Client: The target is a bacterial ABM domain-containing protein: MATHALWQADVADFDAWLKVFREDRAMRKAAGIRDLHIWRDPDRADHAVALFEITNLASAQAFFDSEELAMHHERGGIAHITVKLLTPV

The starting nanobody, numbered sequentially along its chain, is: EVQLVESGGGLVQPGRSLTLSCAASGFTGSIYIMGWYRQAPGKQRELVAAIVGSNGAPADSVKGRFTISRDNAKNSIYLQMNSLRPEDTALYYCAIHDLQPRSGSRSGNITYWGQGTQVTVSS

A model of the two together, with the target as the first chain:
């Protein structure tokens, strides 16, 4: 059973993306997605990485699936979202 | 037909409290998020709080003052607003974000909105 997710995306404007991302924190938390770490790739200014804890797999998966729709992230300027669900060892 | 009806808005003095209610009918999805949004004149609509089941979370801007809750026996959610400030003046909307997958597609997220209830915080 997955307990974490590694999220990555290309972002056109990192600061603009981060503002929108933070505004959506309550939505993610309600869906069972808790922010652990948010990173910027030091070699790719247009790439963001996040680590999440997953507390409700069904709603979190549905949320991540909906994120892959460009319409939901137009104001954040993101593309090429990948999500890897992770299980502890 | 999905319908969302907000109530409980009004004119209140700063520092006072209000409770907003939202009654949902006609919604049959199994995977969804309910939430409260607000929009002041000339500003973008912003998330105030969201809830899935009994797990609610307020937006950072209202954390510590606003609490979202849900009646498990009904498709109703509430927003308890304490220590109200003039900047909380806005039209408050209830929403359902239907996350149910459709026909094998990952697309199909739908949002249903209510008509809104006005909250005015003024001396």

Consultant: All structures and binding effects here are computed, and would need experiments to confirm them.

Client: Does L99Q in the binder favour binding or disfavour it?

Consultant: It is predicted to disfavour it strongly. In CDR3, L99 rests against the target's helical residues A62 and F63, whereas the glutamine candidate has no reliable bound pose. A polar amide is probably a poor partner for those nonpolar side chains.

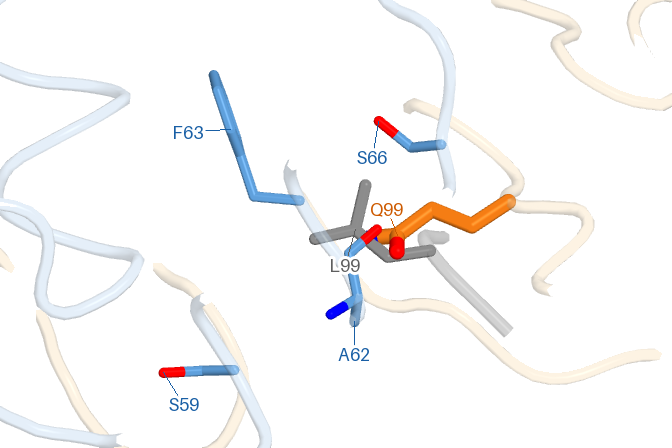
L99Q is shown with the old side chain in gray, the new one in orange, and target residues S59, A62, F63 and S66 in blue. Here and below, any dashes link polar atoms that lie close in one sampled model; only those that persist from model to model count as bonds in the text.

Client: Weaker or stronger: the binder with N55L?

Consultant: Much weaker, by prediction. N55 in CDR2 hydrogen-bonds to the backbone of target K29. Leucine's side chain cannot make that bond, which may be why this candidate cannot be placed with confidence.

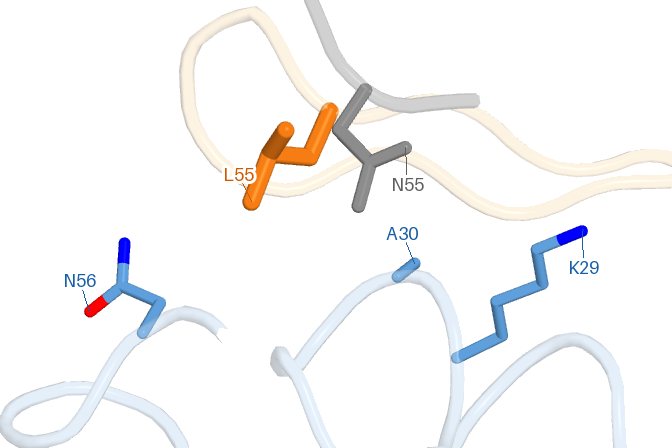
N55L is shown with target K29, A30 and N56.

Client: Is the nanobody a worse binder after A50L than the incumbent, the best design so far?

Consultant: Yes, it is expected to bind far worse. A50 in CDR2 only grazes target A26, M27 and A30, and with leucine the binding mode becomes uncertain. That light contact may conceal a space too tight for a larger residue.

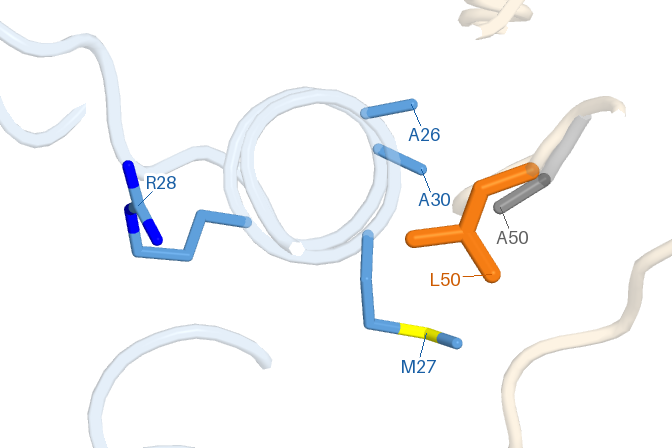
A50L is laid onto the earlier design's pose, with target A26, M27, R28 and A30.

Client: Compare the L99V candidate with the incumbent: which binds more tightly?

Consultant: The incumbent, according to the predictions. Valine gives no dependable pose, though the setback is smaller than with glutamine. It remains hydrophobic but is shorter, so it may not reach target A62 and F63 as leucine does.

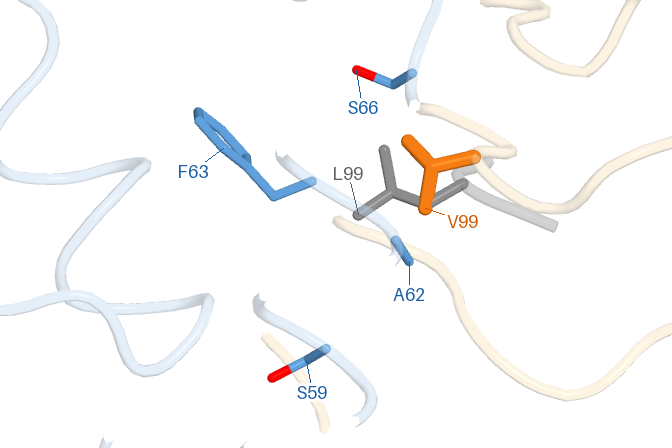
L99V is shown with target S59, A62, F63 and S66.

Client: Explain what I33V does to binding.

Consultant: It greatly impairs predicted binding. The binder's I33, in CDR1, lies against both M27 and F63 of the target, and no convincing complex emerges with valine. The difference is a single carbon, suggesting that this hydrophobic patch needs to be filled closely.

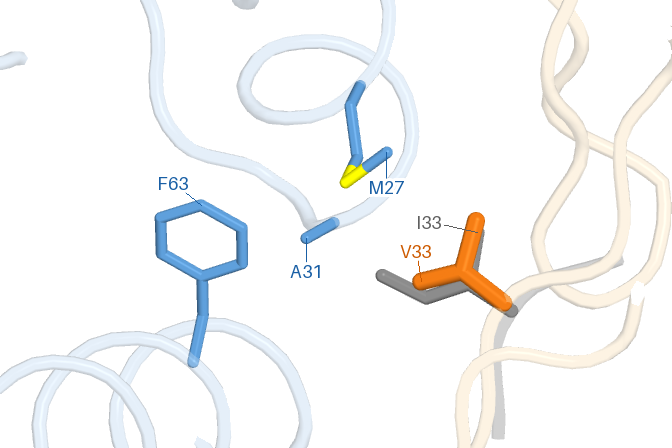
I33V is shown with target M27, A31 and F63.

Client: Should the P58K candidate be considered a downgrade from the incumbent?

Consultant: Yes, a large predicted downgrade. P58 in CDR2 just brushes target A26, and the lysine candidate's placement is unresolved. So slight a contact does not explain the loss; proline may instead help hold the loop's shape.

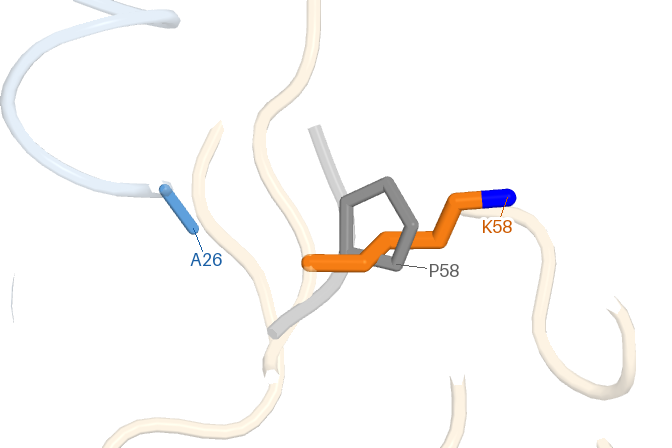
P58K is laid onto the earlier design's pose, with target A26.

Client: Does A59W favour binding or disfavour it?

Consultant: It heavily disfavours binding, as modelled. A59 in CDR2 also makes only glancing contact with target A26, and tryptophan leaves no trustworthy pose. Its bulky rings may not fit so near the target helix.

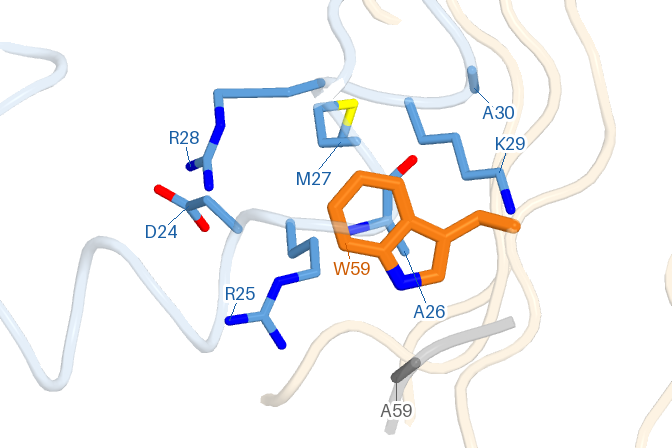
A59W is laid onto the earlier design's pose, with target residues D24 through A30.

Client: Weaker or stronger: the binder with R106Y?

Consultant: Stronger by prediction, so it becomes the incumbent. R106 in CDR3 forms a salt bridge with target E68. Tyrosine gives that up and only skims target L69 and H73, while the binder's I31 gains contact with target S59. The benefit may come from how the binder settles overall, since tyrosine's own contacts hardly account for it.

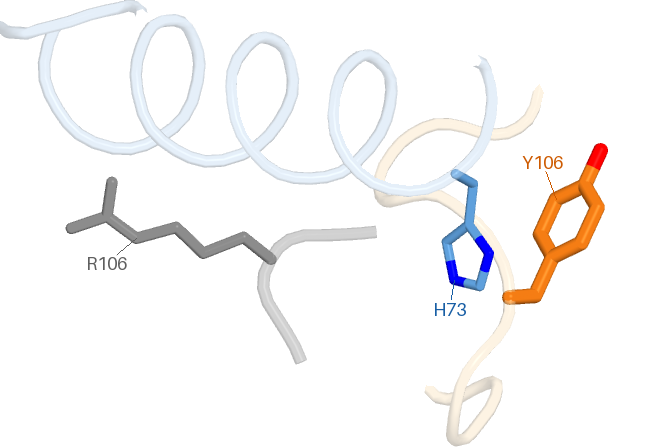
R106Y is shown with target H73, the old binder laid onto the new pose.

Client: Is the nanobody a worse binder after A50M than this incumbent?

Consultant: Yes, its computed binding is far worse. A50 now sits against target M27, and methionine yields no reliable arrangement. With both branched leucine and flexible methionine faring badly, size is the likely problem.

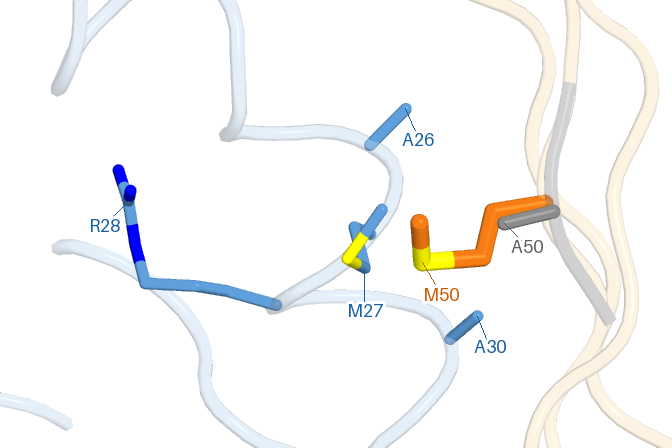
A50M is laid onto the earlier design's pose, with target A26, M27, R28 and A30.

Client: Compare L99Q, now alongside Y106, with the incumbent: which binds more tightly?

Consultant: The incumbent, by a wide predicted margin. L99 still meets target A62 and F63, and glutamine again leaves the pose in doubt. The change at 106 apparently does not relieve the need for a hydrophobic residue here.

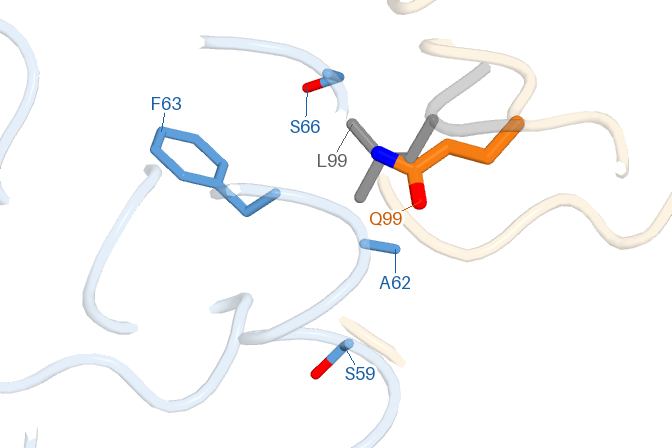
L99Q is laid onto the earlier design's pose, with target S59, A62, F63 and S66.

Client: Explain what Y106P does to binding.

Consultant: It enhances predicted binding, and the substitution is kept. Tyrosine's faint contacts with target L69 and H73 give way to a proline with no consistent target contact, but the binder's N109 gains a hydrogen bond to target S66. That suggests an indirect effect on how CDR3 lies against the target.

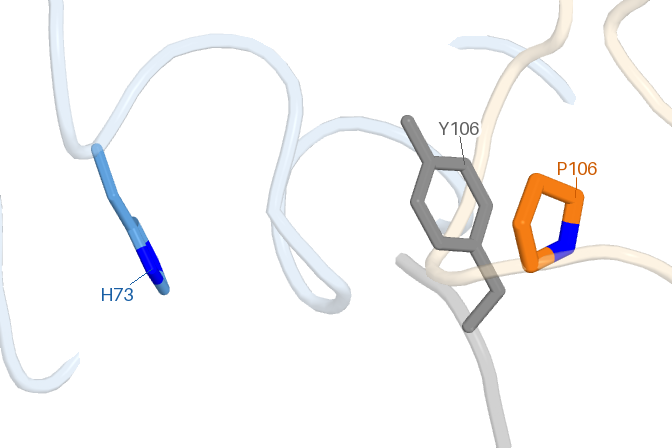
Y106P is shown with target H73.

Client: Would the A57K candidate be a downgrade from the incumbent?

Consultant: Yes, a severe one in the predictions. A57 in CDR2 nestles against target A26 and K29, while the lysine candidate finds no well-defined pose. A long, positive side chain could crowd this spot and be repelled by K29.

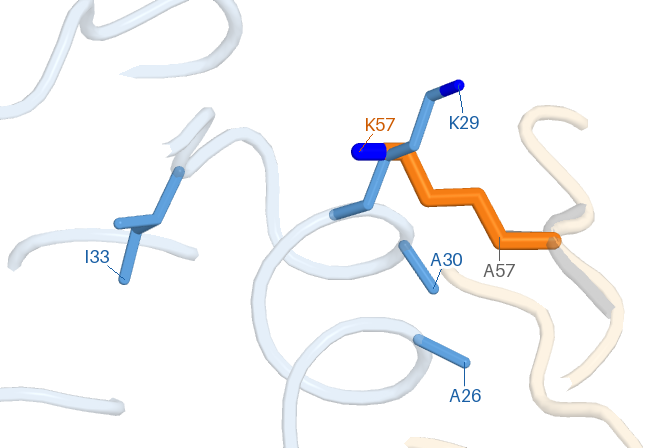
A57K is laid onto the earlier design's pose, with the target's A26, K29, A30 and I33.

Client: Does N109R favour binding or disfavour it?

Consultant: It is predicted to favour it, and this candidate becomes the incumbent. N109 in CDR3 touches target S66 and hydrogen-bonds to it. Arginine keeps both interactions, and also lies against target F63 and hydrogen-bonds to its backbone. Its greater length and hydrogen-bond-donating tip plausibly reach what asparagine cannot.

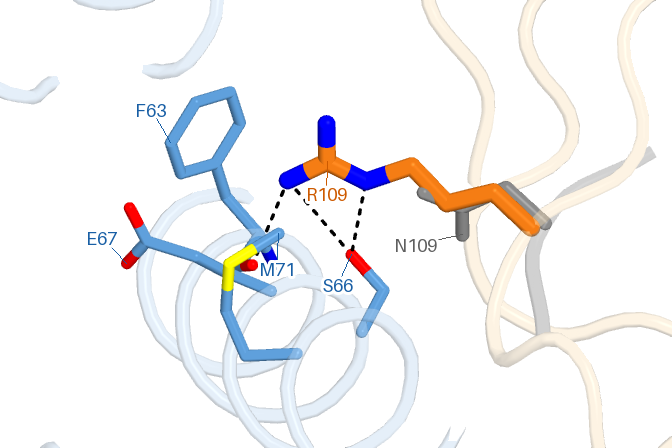
N109R is shown with target F63, S66, E67 and M71.

Client: Weaker or stronger: the binder with A57D?

Consultant: Much weaker, as computed. The pose shifts, and in place of alanine's contacts with target A26 and K29, aspartate touches and hydrogen-bonds to target N56. Since either charge does badly here, the site probably needs a small, neutral residue.

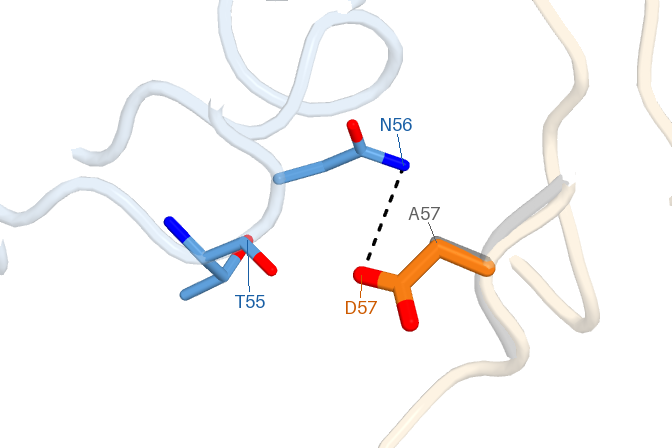
A57D is shown with target T55 and N56, the old binder laid onto the new pose.

Client: Is the nanobody a worse binder after V52L?

Consultant: No, it is expected to bind about the same, so valine stays. V52 in CDR2 contacts target A30; leucine does too and also reaches target S59. There seems to be room for the extra carbon, but no evident reward for it.

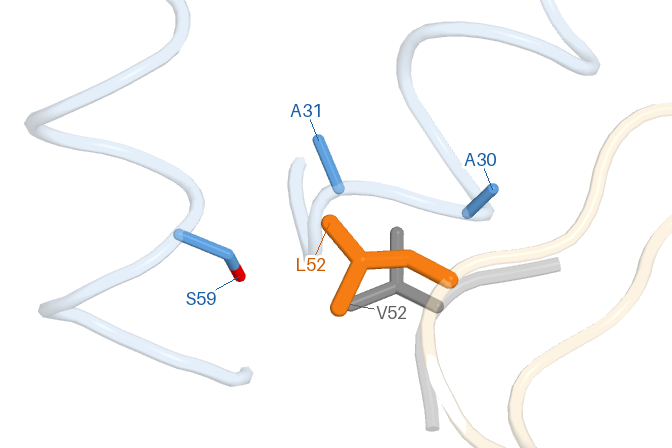
V52L is shown with target A30, A31 and S59.

Client: Compare the P106N candidate with the incumbent: which binds more tightly?

Consultant: Neither; their predicted binding looks equivalent, and proline is retained. In the incumbent, P106 now rests against target H73, whereas asparagine only grazes target L69. Neither the H73 contact nor proline's rigid ring appears essential, so being compact and uncharged may be what counts.

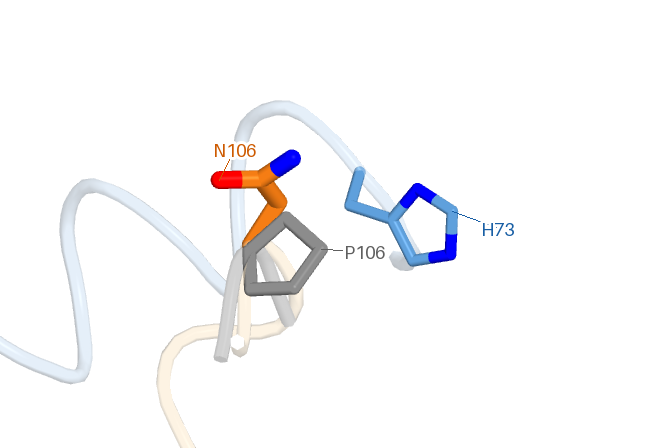
P106N is shown with target H73.

Client: Explain what Q100N does to binding.

Consultant: It leaves modelled binding essentially unchanged, and the incumbent stands. Q100 in CDR3 leans on target A62, while the shorter asparagine has no lasting target contact. The binder's I31 also loses its contact with target S59. Both contacts seem dispensable in this setting.

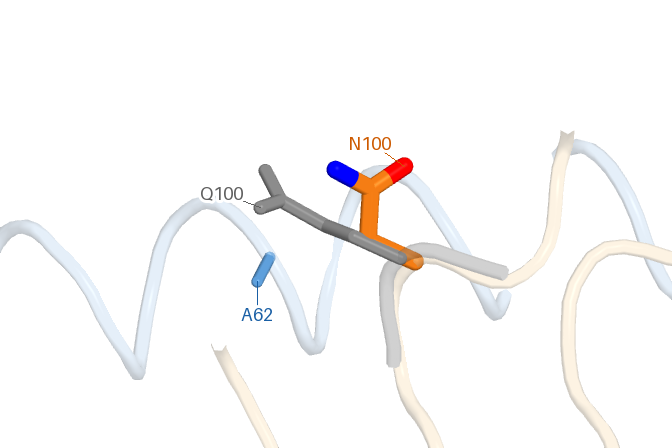
Q100N is shown with target A62.

Client: Which design comes out best overall?

Consultant: The one carrying R106P and N109R relative to the start. Its modelled interface is confident, and its predicted binding is far better than the starting nanobody's. Its sequence is: EVQLVESGGGLVQPGRSLTLSCAASGFTGSIYIMGWYRQAPGKQRELVAAIVGSNGAPADSVKGRFTISRDNAKNSIYLQMNSLRPEDTALYYCAIHDLQPRSGSPSGRITYWGQGTQVTVSS

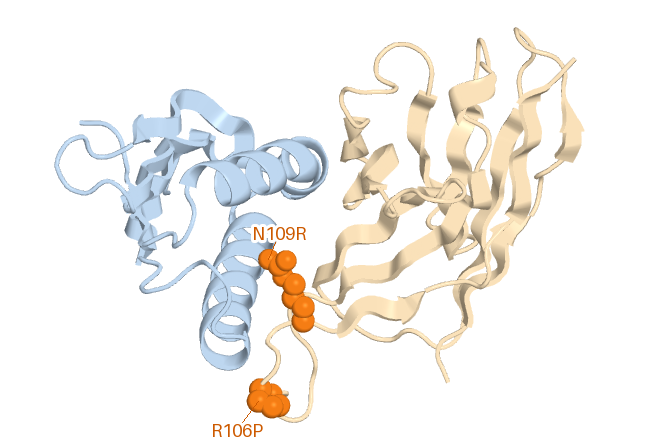
The whole final complex is shown with the target in pale blue, the binder in pale orange, and the changed side chains, P106 and R109, as orange spheres.

Client: What does this target want from a binder?

Consultant: The predictions favour a close hydrophobic fit to the helical surfaces around target M27 and F63. On the binder, that means isoleucine at 33 to span those residues and leucine at 99 against target A62 and F63. They also favour small alanines at 50, 57 and 59, and proline at 58, beside the helix carrying target A26.

The preferred polar residues reach the target's backbone: binder N55 bonds to K29 and A30 in the final model, and binder R109 bonds to F63 while also engaging S66. The binder's I31, L47 and H97 add packing, and its D60 forms a salt bridge with target R25, though no substitution tests their importance.

There is more latitude at binder position 52, with valine or leucine, at 100, with glutamine or asparagine, and at 106, where proline or asparagine serves without the original salt bridge. The predictions argue against shortening 33 or 99, making 99 polar, making 55 hydrophobic, adding bulk at 50 or 59, or putting lysine at 58 or either charge at 57.